Antibody Fv variants against the nucleoid-associated protein DD381_08185

The binder covered one face of a helix, along with a neighboring strand and loops, on the Lentisphaerota nucleoid-associated protein DD381_08185. This surface mixed acidic and amide side chains with a hydrophobic patch. All structures, and all verdicts on whether binding rose, fell or held, came from computation rather than measurement.

Target sequence (possibly one domain of the protein): MFGKMGEMGGMLKKVYEMKKDMEKIKEELLNSEVKGSFGASVEVIATGGMKLKSIKIAPEIIKQGNTQEVEDMVLSAVNNALEEAKKMAQSKMSVLTGGINIPGLF

Starting Fv, heavy chain (HC) and light chain (LC): VH: EVKLVESGGGLVQPGGSLRLSCATSGFDFKYFSLAWVRQPPGKALEWLAFIRSKSYGGTTDYSASVKGRFTISRDNSQSILYLQMNTLRAEDSATYYCARTRVSYNDLTYWGQGTLVTVSA VL: QVLMTQTPLSLPVSLGDQASISCRSSQSLLNSNGDNLLEWYLQKPGQSPKLLIYKASNRYSGVPDRFSGSGSGTDFTLKISRVEAEDLGVYYCFQSLQAPFTFGGGTKLEIK

In silico complex, binder last:
Amino acid sequence: MFGKMGEMGGMLKKVYEMKKDMEKIKEELLNSEVKGSFGASVEVIATGGMKLKSIKIAPEIIKQGNTQEVEDMVLSAVNNALEEAKKMAQSKMSVLTGGINIPGLF
Amino acid sequence: EVKLVESGGGLVQPGGSLRLSCATSGFDFKYFSLAWVRQPPGKALEWLAFIRSKSYGGTTDYSASVKGRFTISRDNSQSILYLQMNTLRAEDSATYYCARTRVSYNDLTYWGQGTLVTVSA
Amino acid sequence: QVLMTQTPLSLPVSLGDQASISCRSSQSLLNSNGDNLLEWYLQKPGQSPKLLIYKASNRYSGVPDRFSGSGSGTDFTLKISRVEAEDLGVYYCFQSLQAPFTFGGGTKLEIK
């Protein structure tokens, strides 16, 4: 009985500590920024939590008048920024899980 | 404005060599894939070769009709695309176009005016 | 290599007619995202080709809404609801799914 209570207490402690670390990592991600770009033409800033903060578009590509090309460049830069946010989240969680990807976490 | 201008076409004998150039401006060259397409007089378009941007590995692909004889290359510092054509044959006579892809896809959105290559004995 | 077969080779029309051009590929043009990587180009006399339709059904910037693309997998159609003089020329389908990329043989749209 005493040995089983000690094992269960040790397991519960480990679960509690992992939960605390995950909450800290989630907070760090929300306060972190990542950048995606398409050359010098478009820059996107996103958070580690996958929220876009800003989009900057070079005036010279707007002056060319090809709306769809501008949209394509912006889409590429946004997807790059979101991929960087995903990598950041996976990297931080990888340290916590010992390299095991936990589905739905980030 | 996006511009592509081919040059280096002309008359050449069978078995000869020729290098085509495609000078580009109005876009960030190194971030785009580029292609060569030819059209014999009065005939259909033929895709020949493709060179990817560094983002997609900088790799090349060729049609079976020119593989081993033609080499596509690019100079990102000068924003120039090249086609080295060796072992030329009469069936290589055509107008040669360079073209640039869309940002994320391999469809060809901007084309040059073409340069004429004539291979005759 | 993916073979692209266009029909008809020549399509005589009167101005104001509807025109329909068919393109068939030797294998499916669907990518892993569910997009059909099939394009339509128009080459007007003396000009370089211009992109009309991408991903089988999307009009590129500046293309009039009388042009529409449809189809999936191996069978694709370009329709022009009311042909205008500026629409005359040669239409090409193009697969951009896998290298070597390939054009169809072309369809010449011309006045009866």

Numbering runs sequentially along each chain, and residues without an HC or LC label belong to the target. In the starting model, HC CDR-H1 lay against F38 and G39, while CDR-H3 reached F38 and the helix residues E69, D72 and M73. The LC met N66 and Q68. Each variant was built on and compared with the template, the best design up to that point.

The first variant, HC D28Y, replaced a CDR-H1 aspartate that only grazed G39 and A40. The result was a predicted loss. The variant could not be placed reliably on the target, so its contacts were unknown, but a bulky ring may have been hard to fit beside this small loop.

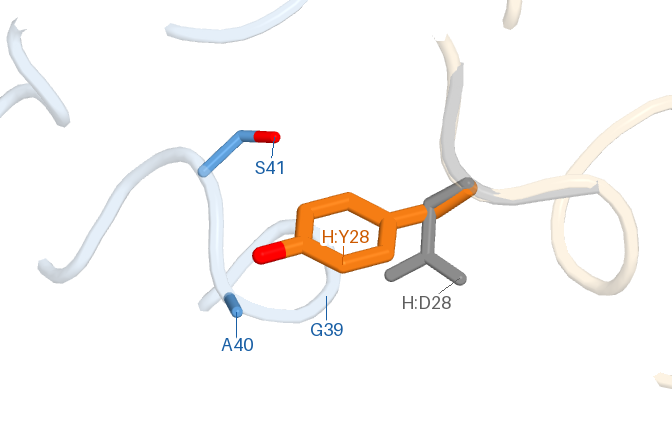
HC D28Y, laid onto the template's pose, near target G39, A40 and S41, with the old side chain gray, the new one orange and target residues blue. Only one of the repeated predictions is pictured each time, with dashes for its possible hydrogen bonds; the description keeps to bonds found in a majority of the models.

HC D28H, F32I and Y110N were tried together. Besides the aspartate, they replaced HC F32, which rested against F38, and HC Y110, which hydrogen-bonded to N66 and E69. This variant was inferior by the score, and its binding mode was uncertain. Losing an aromatic partner for F38 or shortening a hydrogen-bonding side chain could have mattered, but the effects could not be separated.

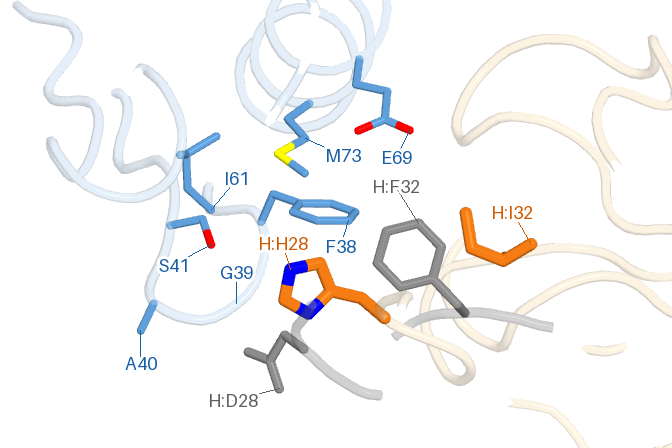
HC D28H and F32I near target F38, G39, A40, E69 and M73.

Another variant combined HC G26R, HC D28S and LC S61E. The backbones of HC G26 and LC S61 had hydrogen-bonded to Q64 and Q68, respectively, while HC D28 made only its glancing contact. The set was predicted to destabilize the complex and gave no dependable model. Added bulk at either backbone contact was one possible cause.

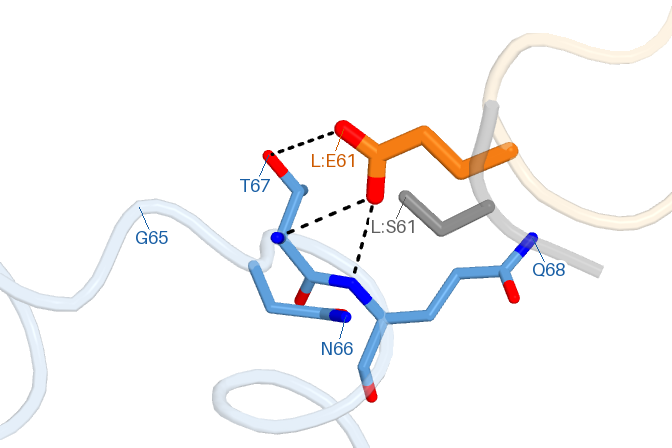
LC S61E near target G65, N66, T67 and Q68.

LC Y60D changed a CDR-L2 tyrosine that hydrogen-bonded to N66 and leaned on Q68. A predicted loss followed, with the pose unresolved. Aspartate probably lacked the ring's reach and surface, and it would have brought negative charge toward an acidic helix.

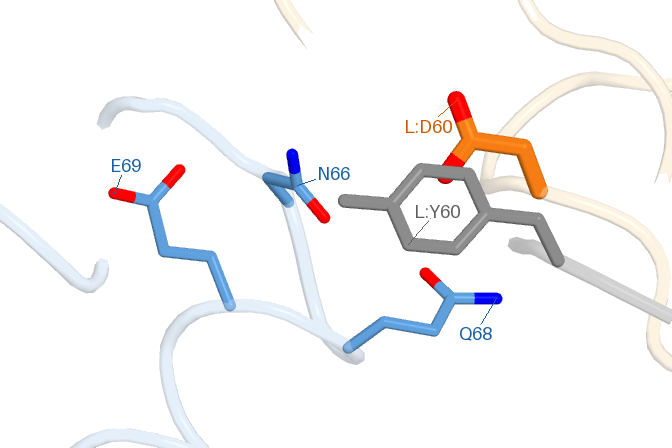
LC Y60D near target N66, Q68 and E69.

HC V103P altered the CDR-H3 valine nestled against F38, D72 and M73. It brought a predicted gain and became the template. The proline kept those contacts and also reached E69. Nearby, HC R102 now lay against D72 in addition to forming its salt bridge, and HC S104 gained a hydrogen bond to S76. Proline is compact and restricts the backbone, so it may have held the loop in a shape that suited the helix.

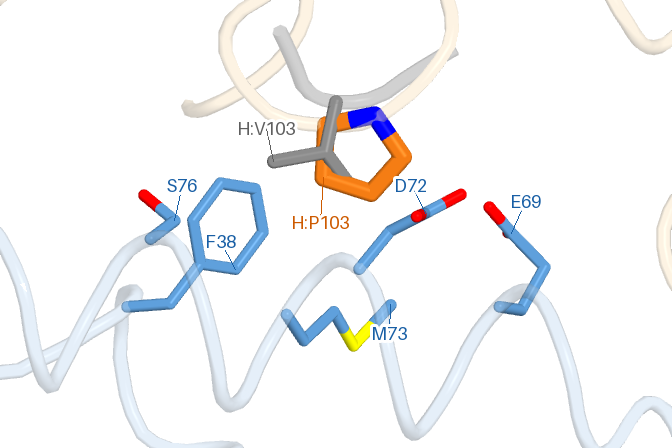
HC V103P among target F38, E69, D72, M73 and S76.

HC R100E was combined with LC Y54L and Y60R. HC R100 had formed a salt bridge with E69, and both LC tyrosines had lain against Q68, with the framework residue LC Y54 also hydrogen-bonding to it. The predicted loss was large, and no trustworthy pose emerged. Putting a negative charge opposite E69 was a plausible cause, although it was never tested alone.

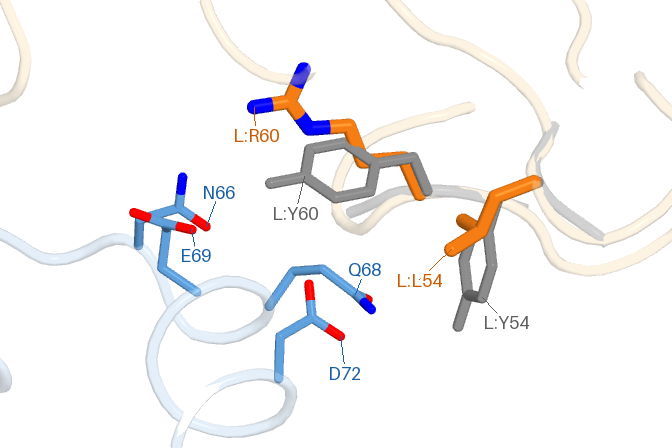
LC Y60R and Y54L, laid onto the template's pose, near target N66, Q68, E69 and D72.

HC P103I replaced the proline touching F38, E69, D72 and M73. It was predicted to destabilize the complex. Isoleucine retained F38, D72 and M73 but not E69, and the pose shifted. LC S61 picked up contacts with G65, N66 and Q68, while HC Y31 left G39, HC R102 fitted less closely against D72, and HC S104 lost its bond to S76. Loop shape seemed to matter more here than extra hydrophobic bulk.

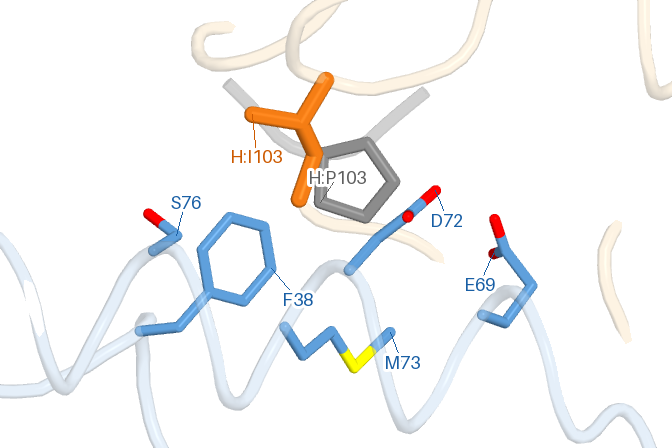
HC P103I among target F38, E69, D72, M73 and S76.

HC R100K, R102K and P103H changed the arginines paired with E69 and D72, along with the proline in the hydrophobic patch. This variant was far inferior by the score and could not be positioned with confidence. Lysine keeps the charge but lacks arginine's broad hydrogen-bonding head, and histidine is larger and more polar than proline. Any of these differences might have contributed.

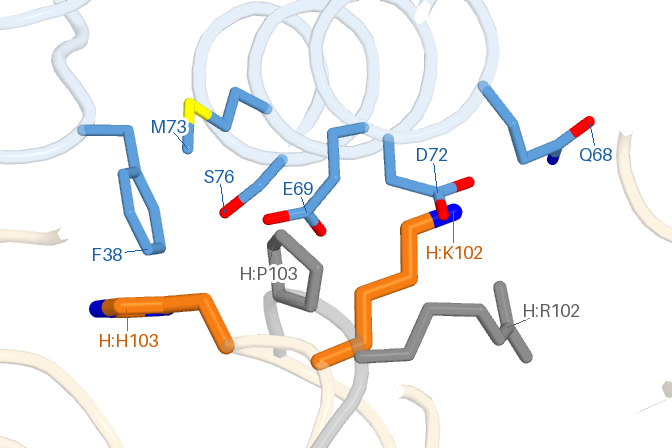
HC P103H and R102K, laid onto the template's pose, near target F38, E69, D72 and M73.

LC S61G removed a side chain at a position that, in this template, only brushed N66 and Q68. Predicted binding was essentially unchanged, and the serine was kept. The glycine backbone hydrogen-bonded to Q68, while LC Y54 lost its hold on Q68 and HC P103 its contact with E69. The serine hydroxyl appeared to contribute little.

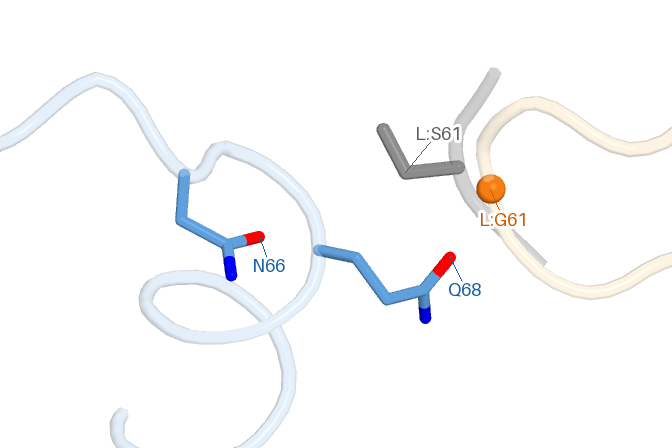
LC S61G beside target N66 and Q68.

HC F32H exchanged the phenylalanine resting against F38 for a smaller, polar ring. The outcome was a predicted loss, with no reliable geometry to inspect. The patch around F38 and M73 presumably preferred a nonpolar ring, consistent with the earlier variant containing HC F32I.

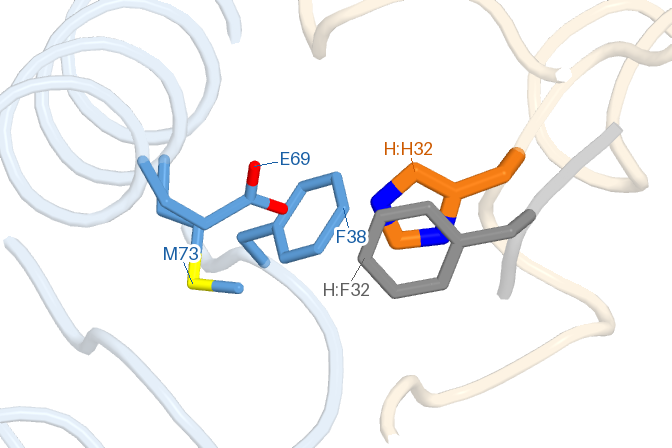
HC F32H near target F38, E69 and M73.

HC R102N, HC S104N and LC Y60L together replaced the salt-bridge partner of D72, the serine bonded to S76 and a tyrosine lying on Q68. They were predicted to destabilize the complex, and the pose was left in doubt. Asparagine could not have preserved the charge pairing with D72, but the other substitutions may have shared responsibility.

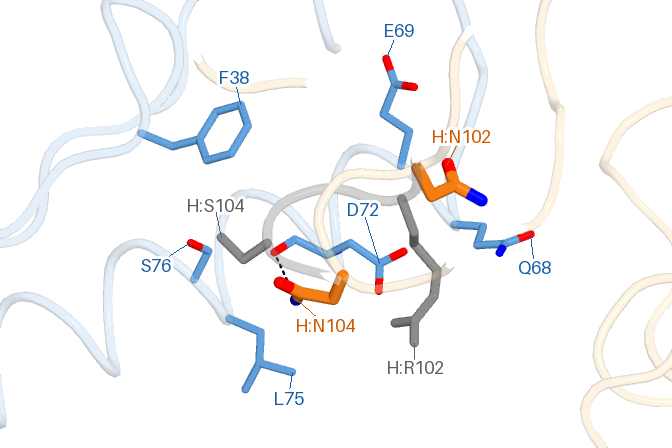
HC R102N and S104N near target F38, D72, L75 and S76.

HC P103H was then tried alone, again replacing the proline against F38, E69, D72 and M73. It produced a large predicted loss and no credible placement. The histidine was therefore enough to give a setback like that of the variant with the lysines, whose own effect remained unknown. A larger polar ring probably fitted poorly where proline and, less favorably, valine and isoleucine had sat.

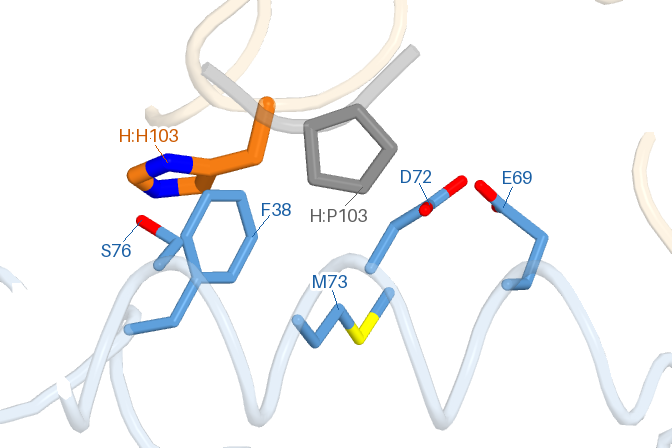
HC P103H, laid onto the template's pose, among target F38, E69, D72, M73 and S76.

HC S104G removed the side chain of the CDR-H3 serine that hydrogen-bonded to S76. This variant was superior by the score and became the template, with HC P103 retained. The glycine made only faint contact with F38 and S76. The LC S61 backbone regained its bond to Q68, and HC Y31 came away from F38. These contacts did not clearly explain the gain, though glycine may have eased the turn beside the proline.

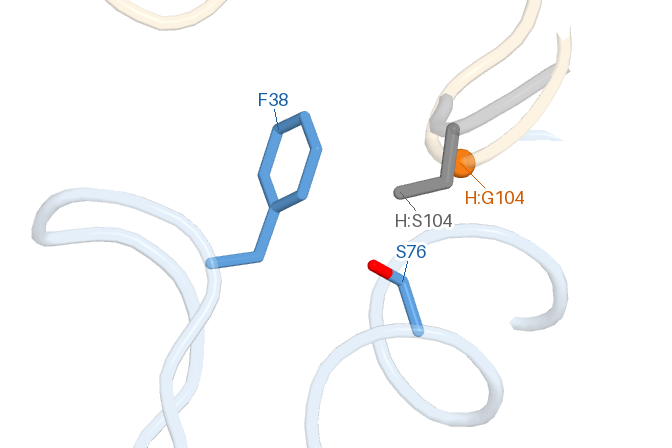
HC S104G near target F38 and S76.

LC Y54V shortened the framework tyrosine that lay against Q68 and hydrogen-bonded to it. Predicted binding stayed about level, and the template kept its tyrosine. Valine scarcely reached Q68, and LC S61 no longer pressed against that residue. The tyrosine's contacts thus seemed dispensable.

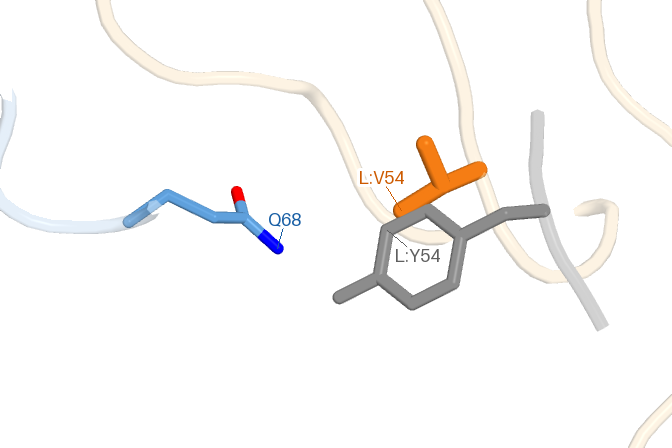
LC Y54V beside target Q68.

HC D28E, Y31A and S55Q were introduced together. In the template, HC Y31 touched G39, while neither HC D28 nor the CDR-H2 residue HC S55 held a steady target contact. The combination was predicted to stabilize the complex and was adopted. HC E28 settled against G39 and A40 and hydrogen-bonded to S41 and the A40 backbone. HC A31 contacted F38, and HC Q55 hydrogen-bonded to the S37 backbone. Longer polar side chains may have bridged gaps while alanine allowed a closer approach, but no substitution could be credited individually.

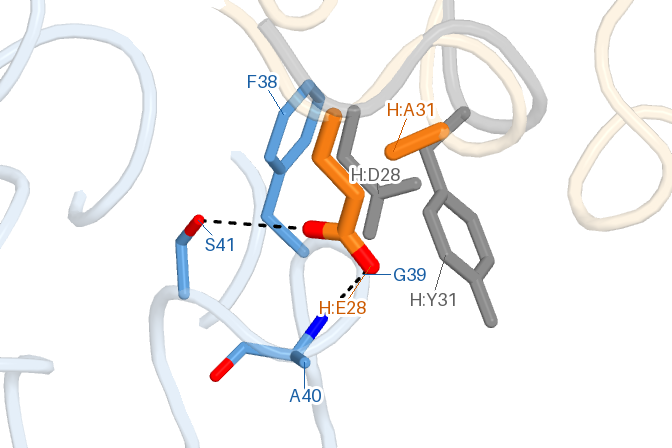
HC D28E and Y31A against target F38, G39, A40 and S41.

That variant was the best overall, carrying HC D28E, Y31A, S55Q, V103P and S104G with an unchanged LC. It was far superior to the start by the score, although its predicted interface was only moderately confident. In its model, HC Y56 hydrogen-bonded to S76, and HC Y110 kept its bond to N66.

Final sequences: VH: EVKLVESGGGLVQPGGSLRLSCATSGFEFKAFSLAWVRQPPGKALEWLAFIRSKQYGGTTDYSASVKGRFTISRDNSQSILYLQMNTLRAEDSATYYCARTRPGYNDLTYWGQGTLVTVSA VL: QVLMTQTPLSLPVSLGDQASISCRSSQSLLNSNGDNLLEWYLQKPGQSPKLLIYKASNRYSGVPDRFSGSGSGTDFTLKISRVEAEDLGVYYCFQSLQAPFTFGGGTKLEIK

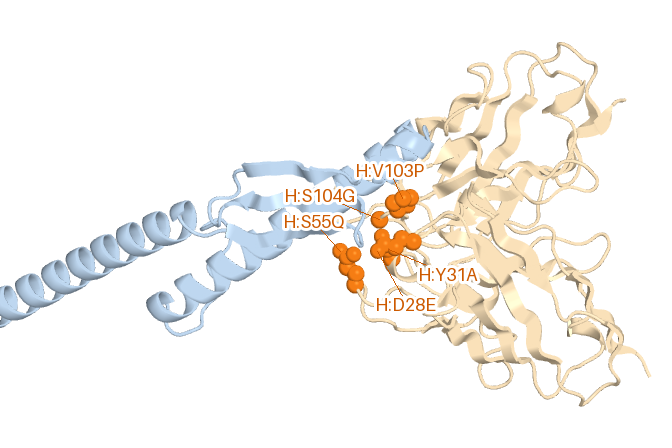
The final complex, with the target pale blue, the binder pale orange and side chains that differ from the start shown as orange spheres.

The predictions favored a compact nonpolar contact with F38 and M73, supplied by proline at HC 103 and phenylalanine at HC 32, with glycine at HC 104. The best design also kept HC R100 and R102 opposite E69 and D72, and HC Y110 at N66, although these residues were only ever changed in combinations. Along the strand and loop from S37 to S41, glutamate at HC 28, alanine at HC 31 and glutamine at HC 55 were favored as a set. Beside Q68, tyrosine was preferred to aspartate at LC 60, whereas LC 54 tolerated valine and LC 61 glycine. The predictions argued against histidine at HC 32 or HC 103, isoleucine in place of the proline, tyrosine at HC 28 and, more tentatively, added negative charge facing the acidic helix.